Side-chain replacements in a nanobody against a bacterial ABM domain protein

The target is a bacterial protein containing an ABM domain.

Target sequence: MSLKLIATLTFPADQQDKAQEVLVELIEKSQADQGCLQYECFAVDKNVAEGEPVPEGDFVVLEEWWDEEALDVHVASEHFQAFLGAFAEGEIGLKIQRLNKLD

The site has a helical part (E68, L71, D72, V75, F80, Q81 and L84) and a strand part (G93 to I96, and R98), with loop residues E89 and I92 nearby. The binder is a nanobody, numbered sequentially along its chain rather than by an antibody convention.

Starting sequence: EVQLVESGGGLVQPGGSLRLSCAASGFSYGLSVIAWFRQAPGKEREGVSGIILLNGITYYADSVKGRFTISSDNAKNTVYLQMNSLRPEDTAVYYCARGFLDSFRPLDPSEYDYWGKGTLVTVSS

Modelled complex:
């Protein structure tokens, strides 16, 4: 059974351009990881009407992996570790949700 | 197969200590949070402490800060909860749970998809 995830990412306001550059490299390399069925990243649309609350999160990644072992290999990869290492501890806000397909 | 097995519960006097263990395997280690939750009779399950296995960042409920310490030994696939200065109100069934990381709500039980069977901790004279 494949593992379907949505990852929501938040970065410091003054590091948004850096975050995008690092994410683009992560996306390309992650799509090539063995067992990766989907790895697509989107910027959260922050263009809201004046006075409306700004949506939480800066970027969203849609992911699908063969299984949890494939995900473990991805997390241990050089490109994933380089992504984490580009930021100080606690600078990345990260929320992972596992999704189940509706039948 | 995901496995979460708690141990180390028991009866202890107020002011005493216990160390809980959670043997945790069968899941993606790098994106997992392992957390301890507790449920006293007649109360909702509440978060106690959690650890991000990837980087060792820890979370604590205010009621246990300074008294409880969570740690992991990744080589042994085991997470520990050292409970010091125990109080009668710490009496509960303690559950080990695994979820994917939510750095905004790390101790919310809705973020956890696998649960152990629990281990009873009784703090009583």
């Amino acid at each position: 059974m494949s593992l379907k995830l949505i990852a929501t990412l938040t970065f410091p306001a003054d590091q948004q351009d850096k975050a995008q550059e690092v994410l683009v490299e992560l996306i390309e390399k992650s799509q090539a990881d063995q067992g990766c069925l989907q790895y697509e990243c989107f910027a959260v649309d922050k263009n809201v009407a004046e006075g409306e609350p700004v949506p939480e999160g800066d970027f969203v990644v849609l992911e699908e992996w063969w299984d949890e072992e494939a995900l473990d290999v991805h997390v241990a990869s050089e490109h994933f570790q380089a992504f984490l290492g580009a930021f100080a501890e606690g600078e990345i806000g990260l929320k992972i949700q596992r999704l189940n397909k509706l039948d | 197969e995901v496995q979460l097995v708690e141990s180390g519960g028991g009866l202890v006097q107020p002011g005493g200590s216990l160390r809980l263990s959670c043997a945790a395997s069968g899941f993606s280690y790098g994106l997992s949070v392992i957390a301890w939750f507790r449920q006293a009779p007649g109360k909702e399950r509440e978060g106690v402490s959690g650890i991000i296995l990837l980087n060792g960042i820890t979370y604590y409920a205010d009621s246990v800060k300074g008294r409880f310490t969570i740690s992991s030994d990744n080589a042994k696939n085991t997470v520990y909860l050292q409970m010091n200065s125990l109080r009668p109100e710490d009496t509960a069934v303690y559950y080990c749970a695994r979820g994917f990381l939510d750095s905004f709500r790390p101790l919310d039980p809705s973020e956890y998809d696998y649960w152990g069977k629990g281990t009873l901790v009784t703090v009583s004279s």

Initially, CDR1 meets target L71, D72 and V75, CDR2 touches target L84, and CDR3 runs along the strand. All structures and changes in binding described here are computed, not measured. Each mutant is made from, and compared with, the best design so far, called the template.

(1) The first mutant combines S103->F, R105->F and P106->K in CDR3. S103 hydrogen-bonds to the backbone of target L94, while the other two have no steady target contact. When these replacements are applied, binding is predicted to strengthen, and the mutant becomes the template. F103 lies against target I92, G93 and L94 and makes a backbone-to-backbone hydrogen bond with L94, and binder L101 gains contact with target I96. F105 and K106 remain uninvolved. Better coverage of the strand is a plausible cause, although no single replacement can be credited.

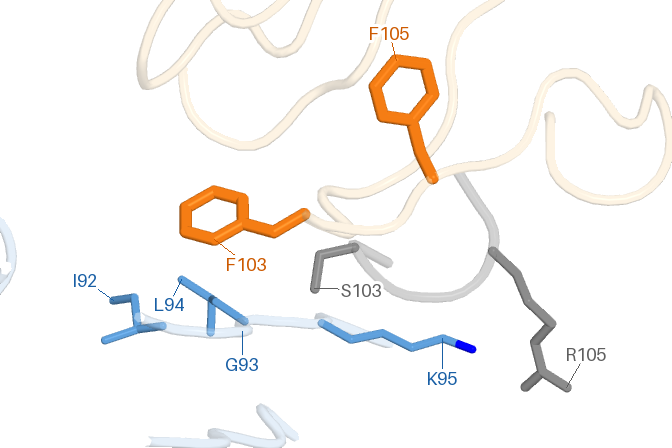
S103->F and R105->F near target I92, G93, L94 and K95, with old side chains in gray, new ones in orange and target residues in blue. Only one of the repeated predictions is pictured each time, with dashes for its possible hydrogen bonds; a bond that most other predictions lack is treated as absent in the text.

(2) L101->G removes a CDR3 side chain that rests on target L94 and I96, at a residue whose backbone hydrogen-bonds to that of I96. The predicted outcome is a loss of binding. Glycine only grazes the strand and the backbone bond disappears. Although binder F100 gains target L71, contacts are lost at binder S28, D102 and F103. A side chain here probably helps hold the loop against the strand.

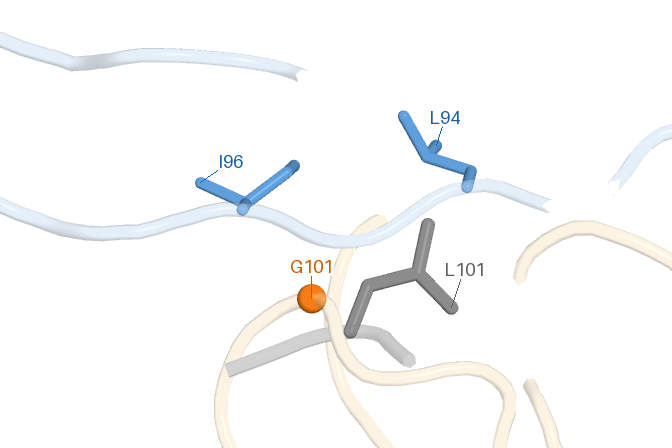
L101->G beside target L94 and I96.

(3) S28->Y, L101->D and F104->T are made together. In CDR1, S28 touches target L71 and hydrogen-bonds to E68 and D72; in CDR3, L101 covers target L94 and I96, and F104 touches G93. In the model, this mutant looks like a large step backward, with no reliable placement on the target. A charge against the hydrophobic strand residues may be costly, but the three effects cannot be separated.

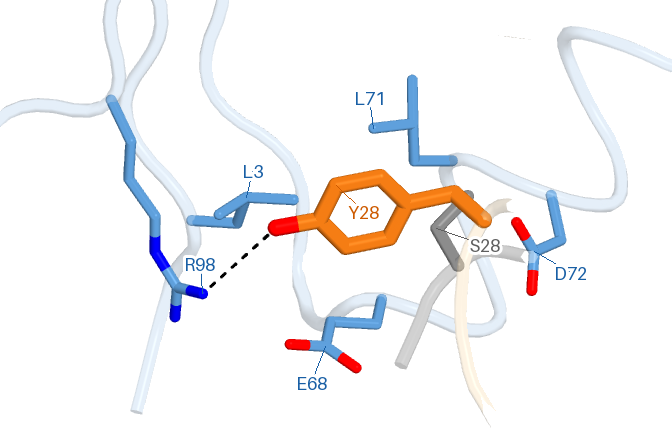
S28->Y with target L3, E68, L71, D72 and R98.

(4) N55->G alters a CDR2 residue that only brushes target E89. With this replacement, binding is expected to weaken sharply, and no dependable complex emerges. So marginal a contact does not explain the result; glycine may instead loosen the loop.

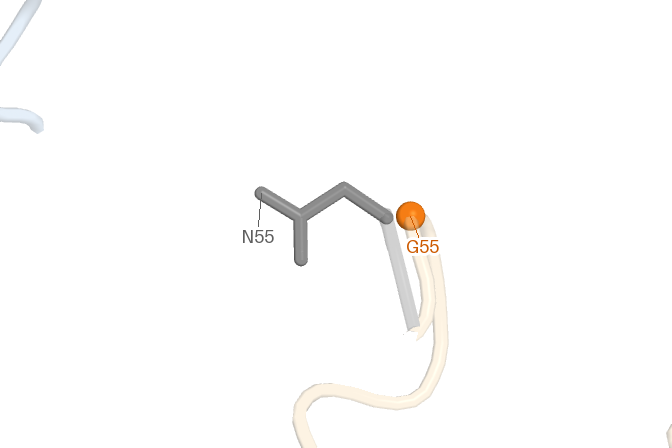
N55->G laid onto the template's pose, with no target residue close enough to be drawn.

(5) S28->V replaces the serine that touches target L71 and hydrogen-bonds to E68 and D72. The computed outcome is no real change in binding, and the template is retained. Valine sits against E68 and D72 without those bonds, and binder L101 loses its side-chain contact with target I96. The serine's hydrogen bonds therefore seem dispensable.

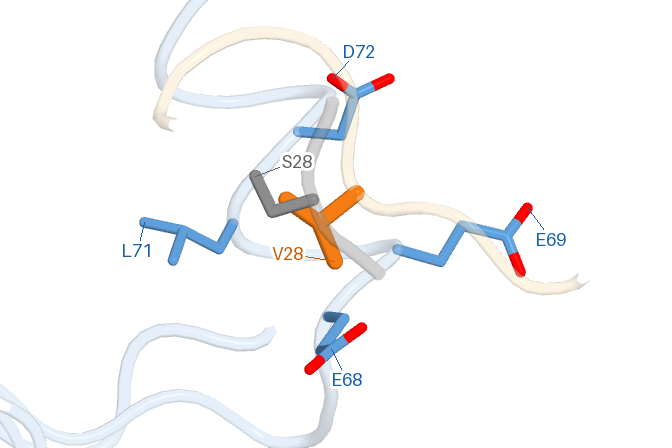
S28->V among target E68, E69, L71 and D72.

(6) F100->E exchanges a CDR3 ring lying against target L5, I96 and R98 for an acid. This mutant looks like an improvement in predicted binding and becomes the template. E100 gives up L5, keeps the other two contacts and forms a salt bridge with target R98. The charge pair apparently outweighs both the lost hydrophobic contact and a new close approach between the binder's own R98 and target R98.

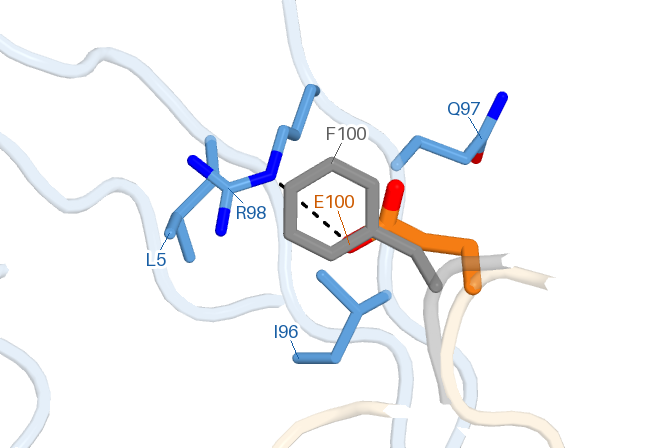
F100->E with target L5, I96, Q97 and R98.

(7) S28->H places a polar ring at the serine's position against target E68, L71 and D72. When it is applied, binding should persist essentially unchanged in the model, so serine stays. Histidine touches all three and keeps the hydrogen bond to D72. Binder F103 gains target L84, while binder E100 loses contact with target I96. As valine also suggests, this position appears tolerant.

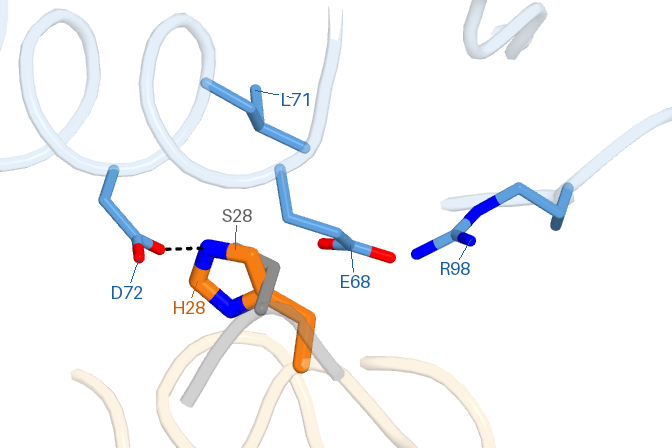
S28->H near target E68, L71, D72 and R98.

(8) D102->E lengthens the CDR3 acid that rests against target K95. The predicted result is a loss of binding. Glutamate still touches K95 and carries the same charge, so the contacts offer no explanation. The shorter side chain may suit the local geometry better.

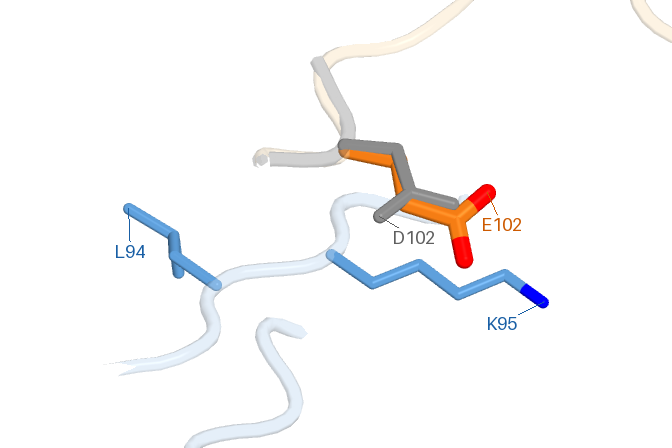
D102->E beside target L94 and K95.

(9) D102->Q puts a longer, neutral amide in place of the same aspartate at target K95. By prediction, this mutant is a large step backward. Contact with K95 persists, but glutamine fares worse than the similarly sized glutamate, which suggests that negative charge near the lysine matters.

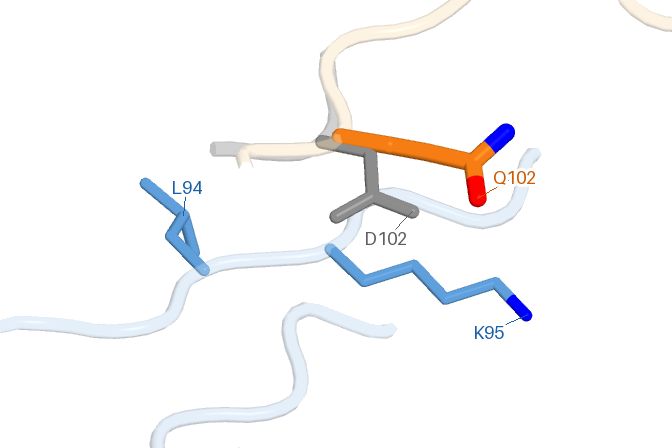
D102->Q beside target L94 and K95.

(10) This mutant carries F27->W, Y29->T and L101->P. In CDR1, F27 and Y29 lightly touch target E68 and D72 respectively, while L101 pairs with the target strand at I96. With all three applied, binding is predicted to weaken greatly, and the model finds no convincing pose. Proline lacks the amide hydrogen used in strand pairing and could disrupt it, though the CDR1 replacements may also contribute.

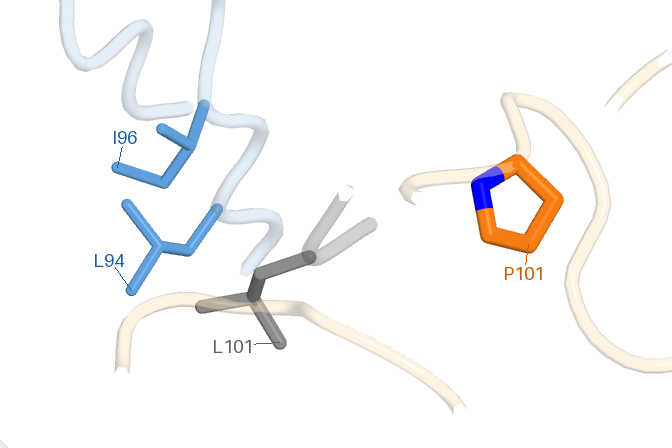
L101->P laid onto the template's pose, with target L94 and I96.

(11) D102->S substitutes a small hydroxyl side chain for the aspartate against target K95. The expected outcome is a large loss of binding. Serine still touches the lysine, so contact alone is evidently insufficient; the missing charge and shorter reach may both count.

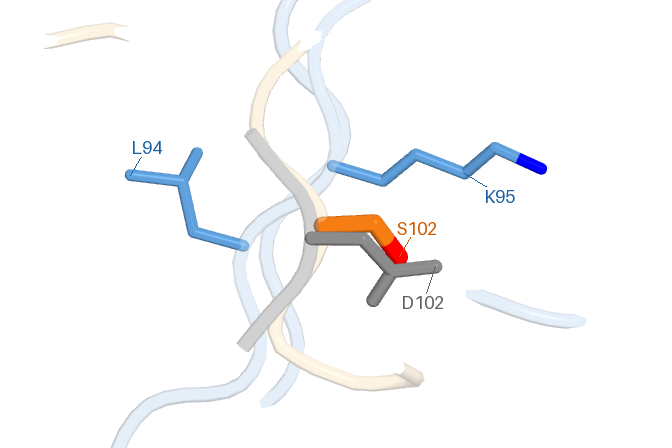
D102->S beside target L94 and K95.

(12) L31->W enlarges a CDR1 residue seated on target L71 and V75. The mutant looks like a step backward in computed binding. Tryptophan keeps both contacts and also reaches target F80 and I96. The wider contact brings no benefit, perhaps because the bulky ring fits this hydrophobic patch less comfortably than leucine.

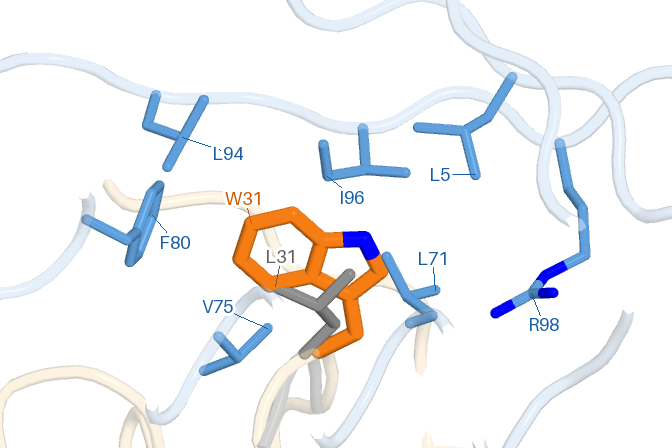
L31->W among target L5, L71, V75, F80, L94, I96 and R98.

(13) F27->N replaces a CDR1 ring that only skims target E68. When it is applied, predicted binding stays about level, and the template is kept. Asparagine settles against E68, and binder S28 trades its hydrogen bond with target D72 for new ones with E68 and R98. These polar arrangements seem roughly equivalent.

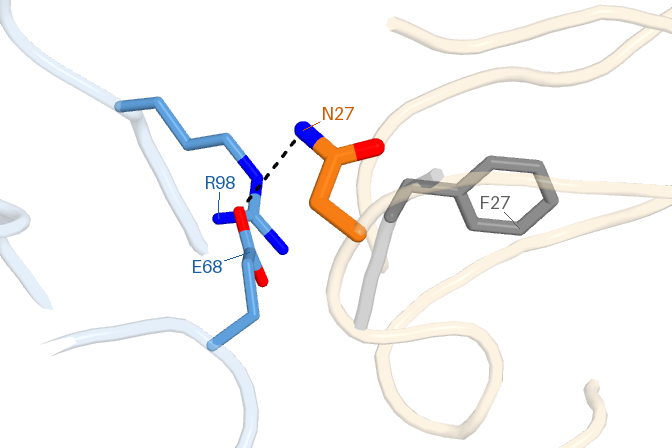
F27->N near target E68 and R98.

(14) G26->N and Y29->E in CDR1 are combined with I57->K in CDR2. G26 and Y29 make marginal contact with target E68 and D72 respectively, and I57 rests on target E89. The predicted outcome is a severe loss of binding, without a trustworthy pose. Repulsion between E29 and target D72 is one possibility and an altered loop shape without glycine is another, but neither is tested alone.

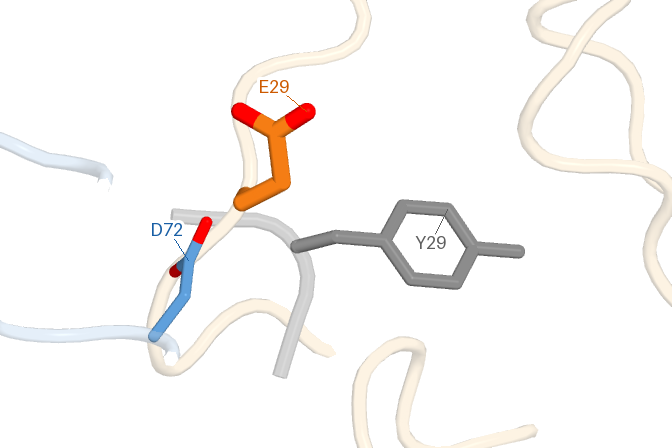
Y29->E near target D72.

(15) L101->Q introduces a polar side chain where leucine covers target L94 and I96. In the model, this mutant looks equivalent to the template, which is retained. Glutamine preserves both contacts and the backbone bond with I96, and adds a hydrogen bond to the backbone of L94. Read alongside glycine, this suggests that reach and backbone pairing matter more here than strict hydrophobicity.

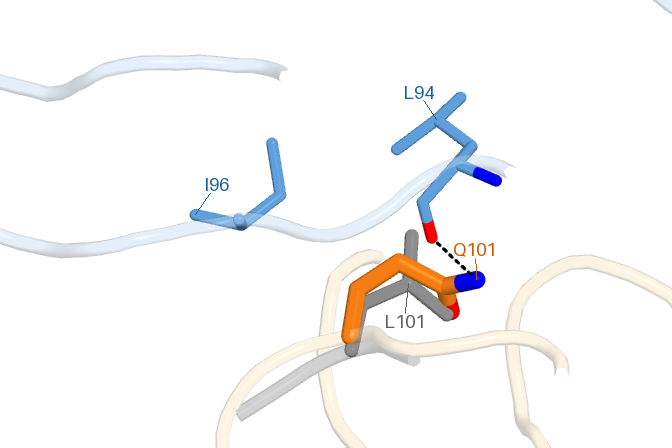
L101->Q beside target L94 and I96.

(16) D102->N keeps the size of the aspartate at target K95 but removes its charge. With this replacement, binding is expected to weaken. Asparagine maintains the contact, as every substitute here does. The series suggests that both charge and size count: glutamate and asparagine each preserve one and lose less than glutamine and serine, which preserve neither.

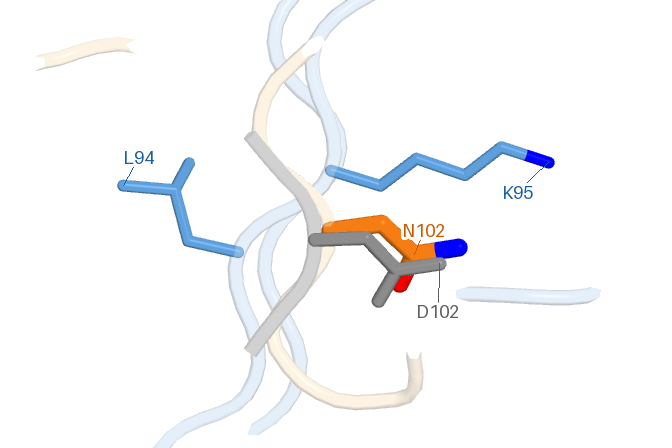
D102->N beside target L94 and K95.

(17) F104->D replaces a CDR3 ring that touches target G93. The computed outcome is a gain in binding, and the mutant becomes the template. D104 has no steady target contact, so no new interaction accounts for the gain. A polar residue may simply suit this part of the loop better.

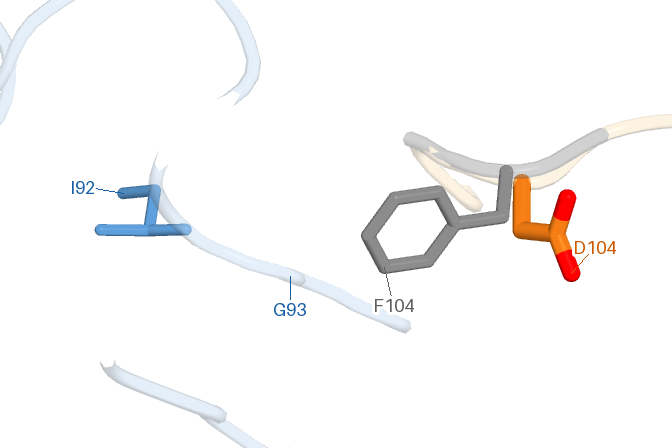
F104->D near target I92 and G93.

(18) L53->A shortens a CDR2 residue that has no steady contact with the target. This mutant looks like an improvement in predicted binding and is carried forward. Alanine makes no steady contact either, so the effect is presumably indirect, perhaps through the position of the loop that carries binder L54.

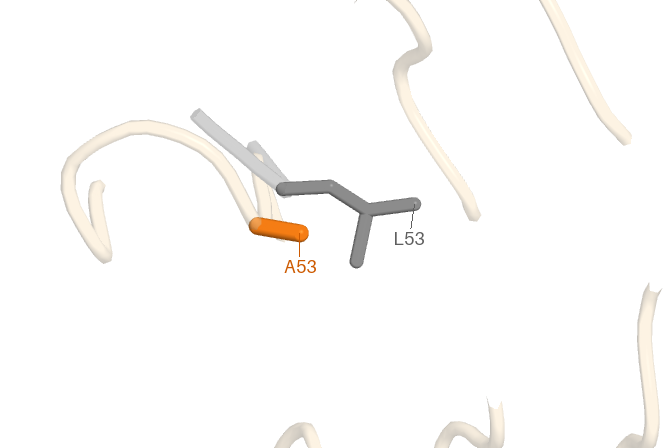
L53->A, with no target residue close enough to be drawn.

The best design overall carries L53->A, F100->E, S103->F, F104->D, R105->F and P106->K. It is predicted to bind far better than the starting nanobody, and its interface is modelled with confidence.

Final sequence: EVQLVESGGGLVQPGGSLRLSCAASGFSYGLSVIAWFRQAPGKEREGVSGIIALNGITYYADSVKGRFTISSDNAKNTVYLQMNSLRPEDTAVYYCARGELDFDFKLDPSEYDYWGKGTLVTVSS

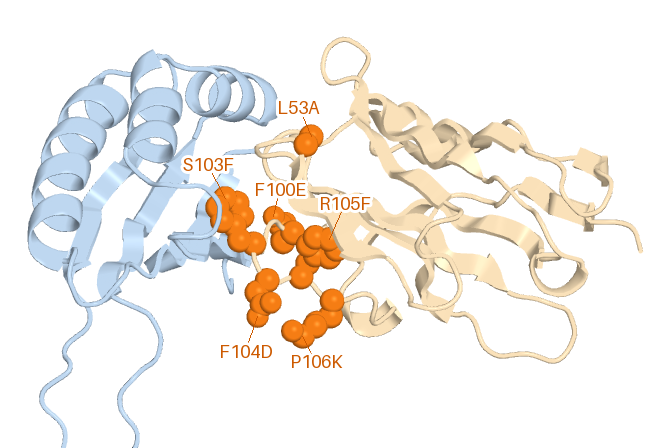
The final complex, with the target in pale blue, the binder in pale orange and side chains that differ from the start as orange spheres.

The predictions favor a binder whose CDR3 pairs with the target strand, through backbone hydrogen bonds from position 101 to target I96 and from position 103 to target L94. Position 100 does better with glutamate, which bridges to target R98, than with phenylalanine. Position 101 accepts leucine or glutamine across target L94 and I96, and position 102 prefers aspartate at target K95 to every alternative tried. Phenylalanine at 103 covers target I92 to L94, although its benefit is seen only in combination.

On the helical side, the favored design has leucine at 31 against target L71 and V75, and retains L54, never varied, against target F80 and L84. Binder positions 27 and 28 tolerate some variation, while aspartate at 104 and alanine at 53 help without steady contact. The predictions argue against glycine at 55 or 101, tryptophan at 31 and any loss of charge or change of length at 102. Aspartate or proline at 101 and glutamate at 29 warrant caution, though each appears only among other replacements.